Tuning a minibinder against an AraC family regulator

The starting design is a 63-residue minibinder that lays two helices across a mostly helical surface of its target, an AraC family transcriptional regulator from Pseudomonadota. All structures and outcomes here are computed rather than measured, so real binding may differ.

Target sequence: MEQAYYDTAGLPMAERSRHWESAVGATYFSLQLQFRDSNRFQGALRAWTLGELGLSQLMSSPLCYRRLKQHLPDQQENYLVTVPRRSAIRFSQAGRDTLCQPGAFLLEHGQSPYEFSYSSDNTLWVLKVPGDLLRARLRTPDRYCALAFDAAQGAGWLFASYVDLIGGQLLREDHGARQVLGPHLVELLACALEGDARVLASQQSAVRHAHLGRIERYVRLHLGEASLNPEQVAQACGISVRYLHSLYREQDQTFSEWLRSQRLQQAHHMLRTSGTSHSIARIAQQWGFADQAHFSRLYKRRYGCPPSQARN

Starting design: MVLTPADRELLRIIAQAIRDNLDFLEENRGTANEGTRNLIRALIRKLEDFVEEYLAEKARESQ

This is the structural model for those sequences.
């Protein structure tokens, strides 16, 4: 599956909306579409694989894409990065509502509800990034979602330029550099996001970011300790347990939920990279799960299949 | 001039990207088509041009 192409041209008007819904669902993830005028809708979508990433060019007349709560279960976590090239995008997620003009880009979390729309014909570059890949480079990507990031200077410009050059060449012909270019995009994206002063603009926001960074760094070194608890982490990071919990409440989760997610993510990565050389019980124990049966239930709830079926 | 830790990290990432792209050109001299080679050269130049301008801007800020 090196590339795909979908086009509504040549289809009867009655079939275009279903075709577009299928194309978008196959390229990104399940979304509910609301067309401005389904009788006049036009759309074309090209998608390519760049290592673990997906890059796509989406061109269409106006519509609204909605990521609903019923779409979230049993889905792999992905982020989308959208670079609009023709008209503005209205995007809302997690209490933010942002207008992203051409010359900027935005980050979308696929495992949280959202609304994405444009009211004029648009052309988008869209990068699909697996959640575990992005979280390995960027500690809490959710903090950057639903903000418009400048692509006219600095790391943002470099990232957007990379996307333009790669996408432009892919439109003309396929090329064999996909495996080396994917990691560059992730690194440049992370630099562009982490450097944005708005995320760190308030003194309060900067202090919260620093504490979250210390917490994540400590927890990563101790993920295998089944007894790891909020008191231990708070003490190591020089903060109160109450403050630690408040940091996670502001991110609409608990520390325990976040910790479990980190452990599942590491176990998932190990399952996918170690073949059958390690037992499921050993992998569960290595990442801090005391009980294989409990681990398997949590894993299945998160990834949609039991651990034994995730091995590749 | 004075480079922050963030400046140093960005420059390190760019240097590694340049190296990776140069390694790709060398390792695929006989197998990559001309369009692919031209893309990689354009990316290297973009990265190099960015570094030159970035460092020049940092030098001006310290004066």
């Amino acid at each position: 599956m090196e590339q795909a192409y979908y086009d509504t041209a040549g289809l009867p008007m009655a079939e275009r909306s279903r075709h577009w819904e299928s194309a978008v669902g196959a390229t990104y993830f399940s979304l509910q579409l609301q067309f401005r005028d389904s009788n006049r809708f036009q759309g074309a979508l090209r998608a390519w694989t760049l290592g673990e990433l997906g890059l796509s060019q989406l061109m269409s007349s106006p519509l609204c894409y909605r990521r609903l709560k019923q779409h979230l279960p049993d889905q792999q976590e992905n982020y989308l990065v959208t670079v609009p090239r023709r008209s503005a995008i209205r995007f809302s997620q997690a209490g933010r509502d942002t207008l992203c003009q051409p010359g900027a880009f935005l980050l979308e979390h696929g495992q949280s509800p959202y609304e994405f729309s444009y009211s004029s014909d648009n052309t988008l570059w869209v990068l699909k990034v697996p959640g575990d890949l992005l979280r390995a480079r960027l500690r809490t990507p959710d903090r950057y979602c639903a903000l418009a990031f400048d692509a006219a200077q600095g790391a943002g410009w470099l990232f957007a330029s990379y996307v333009d050059l790669i996408g432009g060449q892919l439109l003309r012909e396929d090329h064999g550099a996909r495996q080396v270019l994917g990691p560059h995009l992730v690194e440049l994206l992370a630099c562009a996001l982490e450097g944005d002063a708005r995320v760190l603009a308030s003194q309060q926001s900067a202090v919260r970011h620093a504490h979250l960074g210390r917490i994540e760094r400590y927890v990563r070194l101790h993920l295998g300790e089944a007894s790891l608890n909020p008191e231990q982490v708070a003490q190591a990071c020089g903060i109160s347990v109450r403050y630690l919990h408040s940091l996670y409440r502001e991110q609409d989760q608990t520390f325990s939920e976040w910790l479990r997610s980190q452990r599942l993510q590491q176990a998932h990565h190990m399952l996918r990279t170690s073949g059958t050389s390690h037992s499921i019980a050993r992998i569960a124990q290595q990442w801090g799960f005391a009980d294989q049966a409990h681990f398997s239930r949590l894993y299945k709830r998160r990834y949609g299949c039991p651990p034994s079926q995730a091995r590749n | 001039m004075v480079l922050t830790p963030a400046d140093r990290e960005l420059l390190r990432i760019i240097a590694q990207a340049i190296r990776d792209n140069l390694d790709f050109l060398e390792e695929n001299r006989g197998t990559a088509n001309e369009g692919t080679r031209n893309l990689i050269r354009a990316l290297i130049r973009k990265l190099e041009d960015f570094v030159e301008e970035y460092l020049a801007e940092k030098a001006r800020e310290s004066q």

Along the binder's first helix, Leu10, Ile13, Ile14 and Ala17 cover the target's Ala155, Leu158, His184, Glu187 and Cys191. Binder Asp20 and Asn21 hydrogen bond to target His184 and Tyr162 respectively, and binder Phe24 rests on a target loop at Gly176 and Ala177. The second helix presents Thr36, Leu39, Ile40, Leu43, Lys46, Leu47 and Phe50 to a largely hydrophobic strip running from that loop to the target's Trp157.

What does I13V, in the first helix, do to the starting design?

Prediction: The variant is expected to bind far more tightly. Ile13 lies against target Glu187, whereas the smaller valine also meets Leu188 and Cys191, and binder Arg12 gains a salt bridge to Glu187. Trimming the side chain may let the helix settle more snugly. I13V is carried forward.

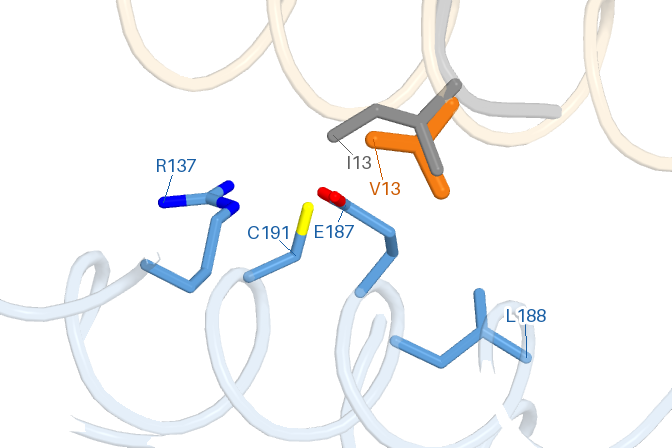
The I13V swap, with the old side chain in gray, the new one in orange, and target Arg137, Glu187, Leu188 and Cys191 in blue. Throughout, dashed lines are the polar contacts of just the one model drawn; only those that persist from model to model count as bonds in the text.

How does E9D+R12N+T36F+L47M compare with the best design so far?

Prediction: It scores far below. In the first helix, Asp9 and Asn12 give up the salt bridges to target Arg137 and Glu187. In the second, Phe36 leans on target Ala177, which threonine only grazes, while Met47 keeps target Tyr162 but loses Leu158. The lost charge pairs and packing could both matter, though no swap is isolated.

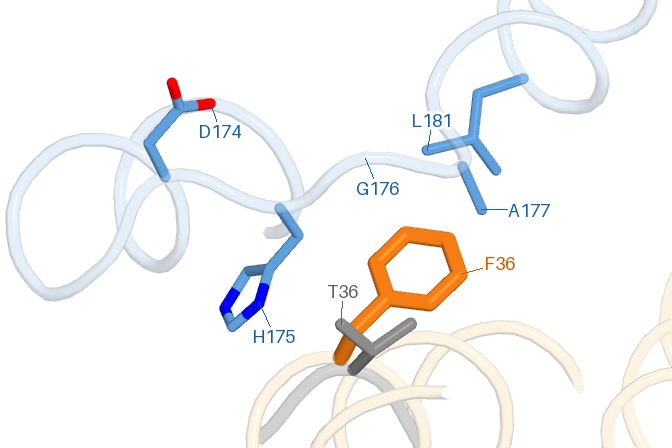
The T36F swap beside target Asp174, His175, Gly176, Ala177 and Leu181.

What about E9N+F24W+L47F+F50S, spread over both helices?

Prediction: Binding is far less likely, by the model, which cannot place this binder reliably. In the best design so far, Leu47 and Phe50 share target Leu158, Phe24 covers the target loop, and Glu9 pairs with target Arg137. Serine would strip away hydrophobic surface and the larger rings might crowd their sites, but these remain guesses.

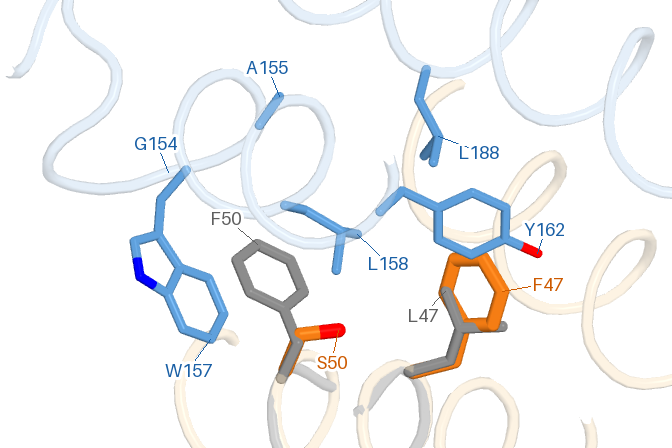
L47F and F50S laid onto the earlier design's pose, with target Gly154, Ala155, Trp157, Leu158, Tyr162 and Leu188.

Where does E9Q+L10F+F24I+L43K land?

Prediction: It scores far below the best design so far, with no dependable bound structure. Lys43 would bring a charge to where leucine meets target Tyr162, Leu165 and Leu181. The first-helix swaps remove the charge facing target Arg137, add bulk by Ala155 and Cys191, and take the ring off the target loop. Any of these could contribute.

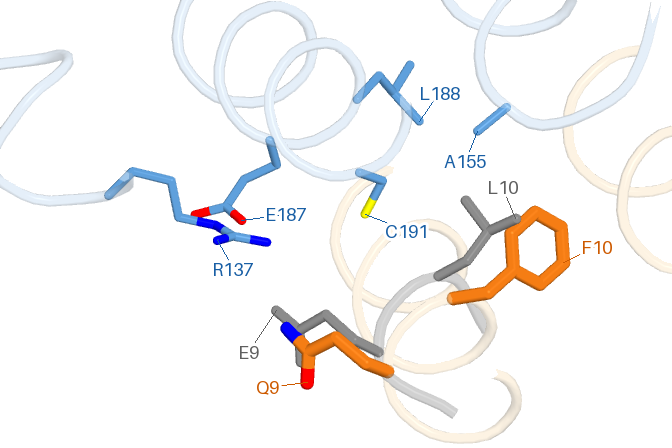
E9Q and L10F laid onto the earlier design's pose, with target Arg137, Ala155, Glu187, Leu188 and Cys191.

What happens with V13M alone?

Prediction: Computed affinity falls steeply. Methionine touches the same target residues as valine, Glu187, Leu188 and Cys191, but binder Arg12 loses its salt bridge. Farther away, binder Leu43 trades target Leu181 for Ile166, and binder Thr36 gains a hydrogen bond to target His175. Since isoleucine also trails valine, this site seems to suit a compact side chain. Val13 stays.

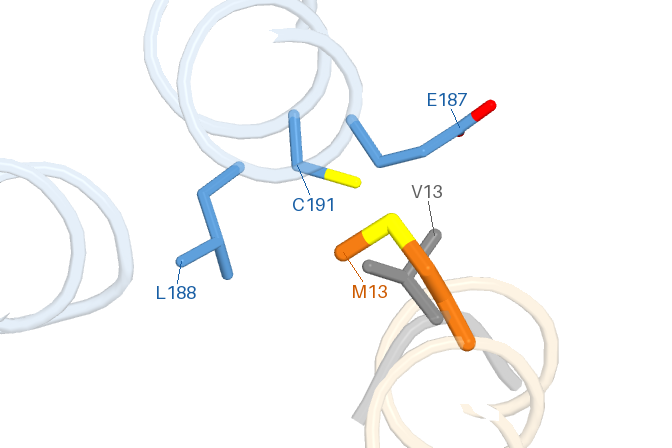
The V13M swap against target Glu187, Leu188 and Cys191.

How does A6F, early in the first helix, affect the design?

Prediction: The swap is predicted to strengthen binding. Alanine makes no lasting contact here, while the ring reaches target Cys191, Glu194 and Gly195. Covering this extra surface apparently outweighs the contact that binder Val13 loses with target Leu188. The best design so far now carries A6F+I13V.

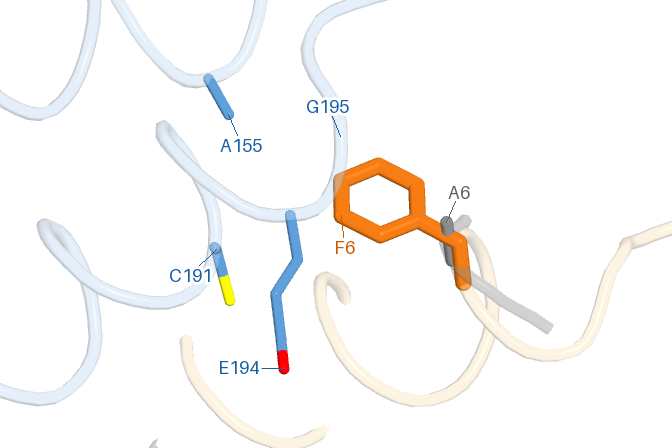
The A6F swap with target Ala155, Cys191, Glu194 and Gly195.

And N33S, in the loop between the binder's helices?

Prediction: Modelled affinity is essentially unchanged. Asparagine only brushes target Asp174, and serine only brushes Glu173. Exchanging small polar residues at the rim probably puts little at stake, and the design keeps Asn33.

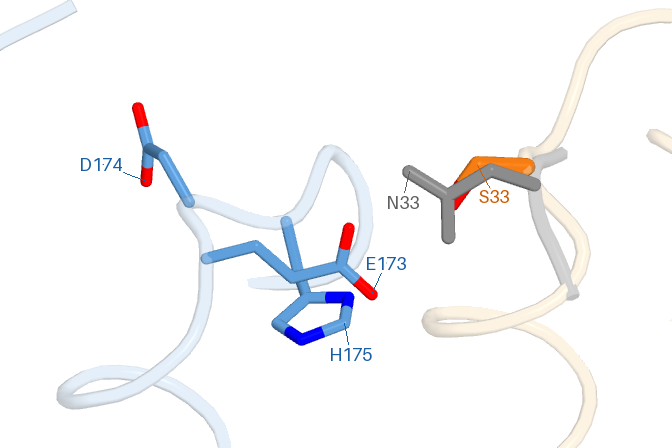
The N33S swap near target Glu173, Asp174 and His175.

What does adding a hydroxyl with F6Y do?

Prediction: The variant scores level with the best design so far. Tyrosine preserves the ring's contacts with target Cys191, Glu194 and Gly195 and adds a hydrogen bond to the Cys191 backbone. That bond may merely replace one the hydroxyl would make with water. Phe6 is retained.

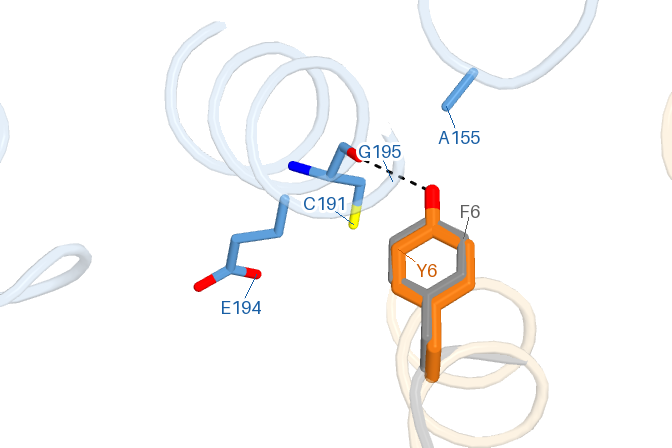
The F6Y swap with target Ala155, Cys191, Glu194 and Gly195.

How does F24R, farther along the first helix, fare?

Prediction: By the model, it is much less likely to bind, and its placement on the target is uncertain. Phe24 lies on target Gly176 and Ala177, small residues that let a flat ring approach the backbone. A flexible, charged arginine is presumably a poor substitute there.

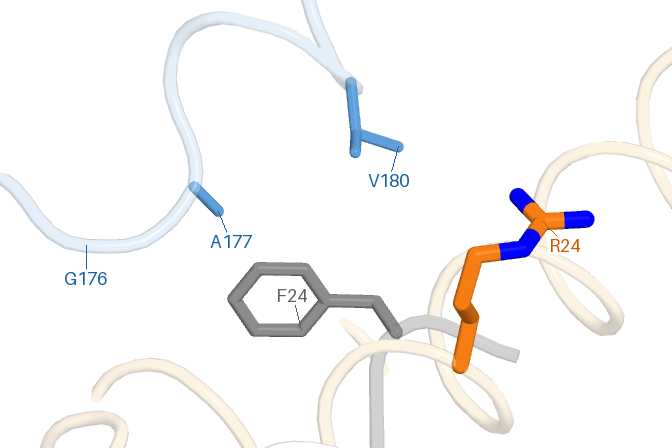
F24R laid onto the earlier design's pose, with target Gly176, Ala177 and Val180.

What follows from F6M+R12M+K46E+F50W?

Prediction: These swaps are expected to weaken binding greatly. Neither methionine holds on to the target, and the binder moves. Its position 46 leaves target Trp157, Ser161 and Leu165 to hydrogen bond with His184, while position 50 leaves target Gly154, Trp157 and Leu158 for Gly176 and Val180. The original patch may not accommodate an acid and a larger ring, but the cause cannot be pinned to one swap.

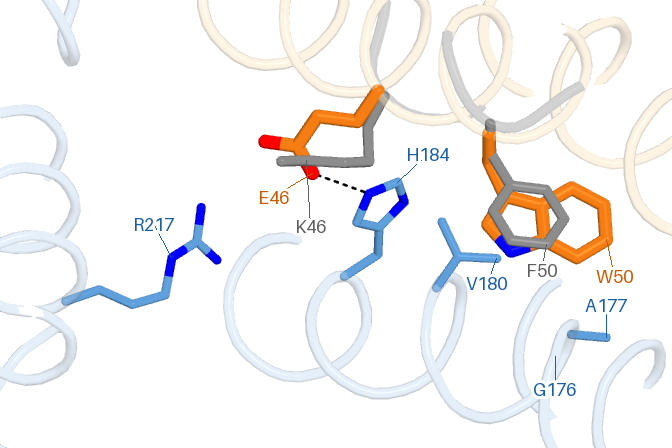
F50W and K46E, with the old binder laid onto the new pose, near target Gly176, Ala177, Val180, His184 and Arg217.

How does L10M+V13Y+N33K+L47M compare?

Prediction: It scores far below the best design so far. The binder shifts, with Met10 losing target Ala155 and both Tyr13 and Phe6 losing target Cys191. Lys33 makes no steady contact, and Met47 keeps leucine's partners. The bulky Tyr13 is a plausible suspect given V13M, although this trial does not test it alone.

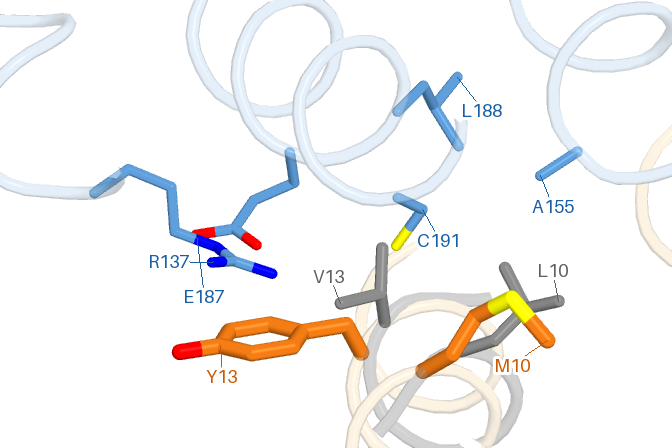
V13Y and L10M with target Arg137, Ala155, Glu187, Leu188 and Cys191.

What is the effect of F24Y?

Prediction: Computed affinity holds about steady. Tyrosine still rests on target Ala177, though no longer on Gly176. Set beside F24R, this suggests that a ring of about this size suits the target loop, with or without a hydroxyl. Phe24 remains.

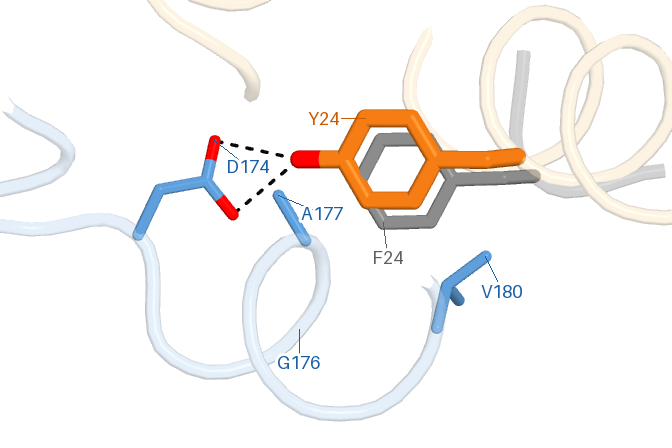
The F24Y swap beside target Asp174, Gly176, Ala177 and Val180.

Where does F6A+A42E+K46L+Q63R leave the design?

Prediction: It scores about the same and is not carried forward. Ala6 surrenders the ring's contacts, while Leu46 gains target Leu158 and Tyr162, keeps Trp157 and Ser161, and loses Leu165. Glu42 only skims target Leu165, as alanine does, and the terminal Arg63 finds no steady partner. Because A6F helps on its own, something here probably offsets its reversal, and the contacts point to Leu46.

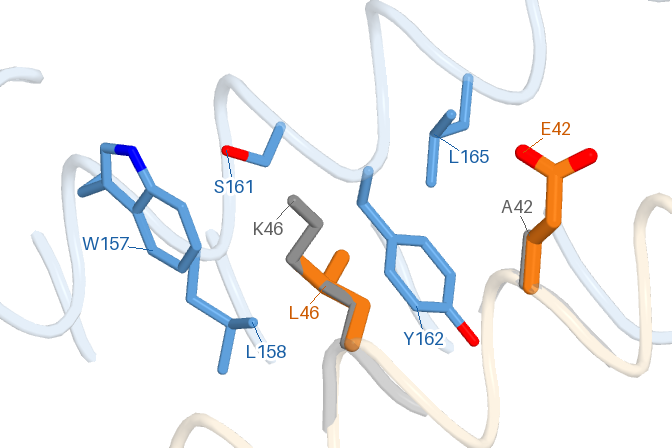
K46L and A42E with target Trp157, Leu158, Ser161, Tyr162 and Leu165.

What does L43R do in the second helix?

Prediction: The variant is modelled to bind far more weakly. Leu43 sits among target Tyr162, Leu165 and Leu181. Arginine exchanges Leu165 for Ile166 and hydrogen bonds to target Gln169, but the binder is displaced. Its Asn21 loses the hydrogen bond to target Tyr162, and its Leu39 and Lys46 part from target Leu165 and Trp157 respectively. The new bond seems not to repay forcing a long, charged side chain into a hydrophobic site.

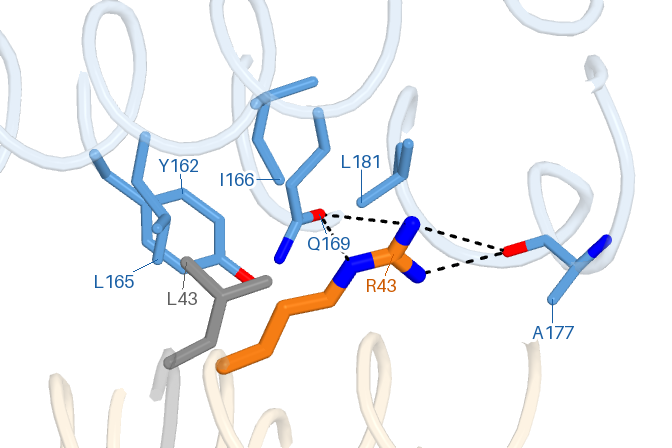
The L43R swap among target Tyr162, Leu165, Ile166, Gln169, Ala177 and Leu181.

What happens with D20S+N33S+K46L+V51A?

Prediction: Computed affinity rises, and the swaps are kept. Leu46 holds lysine's contacts with target Trp157, Ser161 and Leu165 and adds Leu158 and Tyr162. Ser20 preserves the hydrogen bond to target His184 and also nestles against it. Ser33, neutral when tried alone, grazes target Glu173, and position 51 has no steady contact before or after. A better hydrophobic match at 46 is a reasonable explanation, but no trial isolates it.

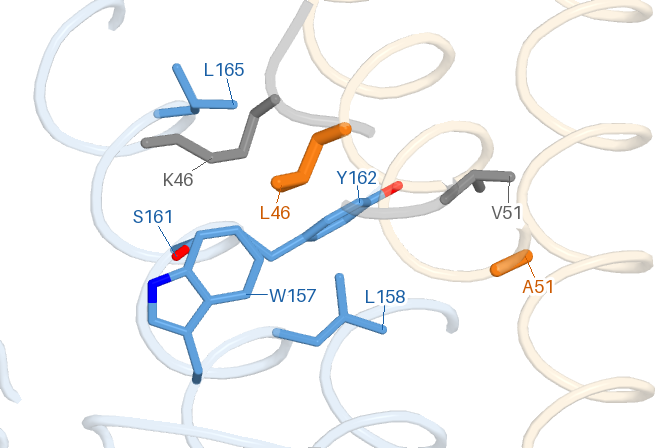
K46L and V51A with target Trp157, Leu158, Ser161, Tyr162 and Leu165.

The best design overall carries A6F+I13V+D20S+N33S+K46L+V51A. Its interface is modelled with confidence, and it is predicted to bind far more tightly than the start.

Final design: MVLTPFDRELLRVIAQAIRSNLDFLEENRGTASEGTRNLIRALIRLLEDFAEEYLAEKARESQ

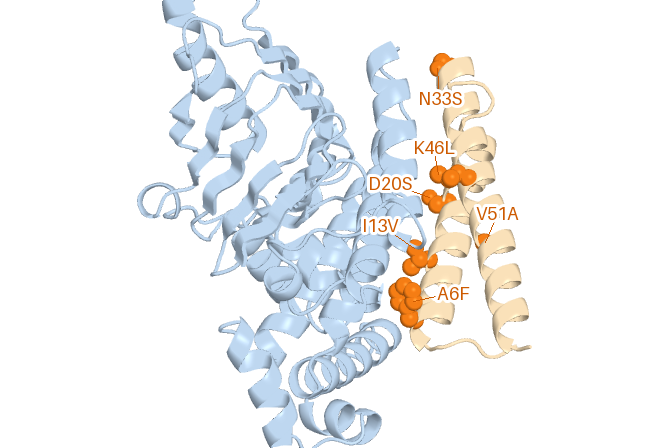
The whole final complex, with the target in pale blue, the binder in pale orange, and side chains that differ from the start as orange spheres.

Against this target, the predictions favor a closely fitted hydrophobic face across both binder helices. The clearest preferences lie in the first: a compact valine at 13 against target Glu187 and Cys191, and phenylalanine or tyrosine at both 6, by target Cys191 and Gly195, and 24, on the loop at target Ala177. In the second, the favored design sets leucines at 39, 43, 46 and 47 and phenylalanine at 50 over target Trp157, Leu158, Tyr162 and Leu165, although only position 43 is tested alone.

That design also keeps polar partners for the target's Arg137, His184 and Tyr162, supplied by binder Glu9, Ser20 and Asn21 respectively. The predictions argue against longer side chains at 13 and positive charge at 24 or 43, and they give little reason to chase an extra hydrogen bond, especially one that disturbs the packing around it.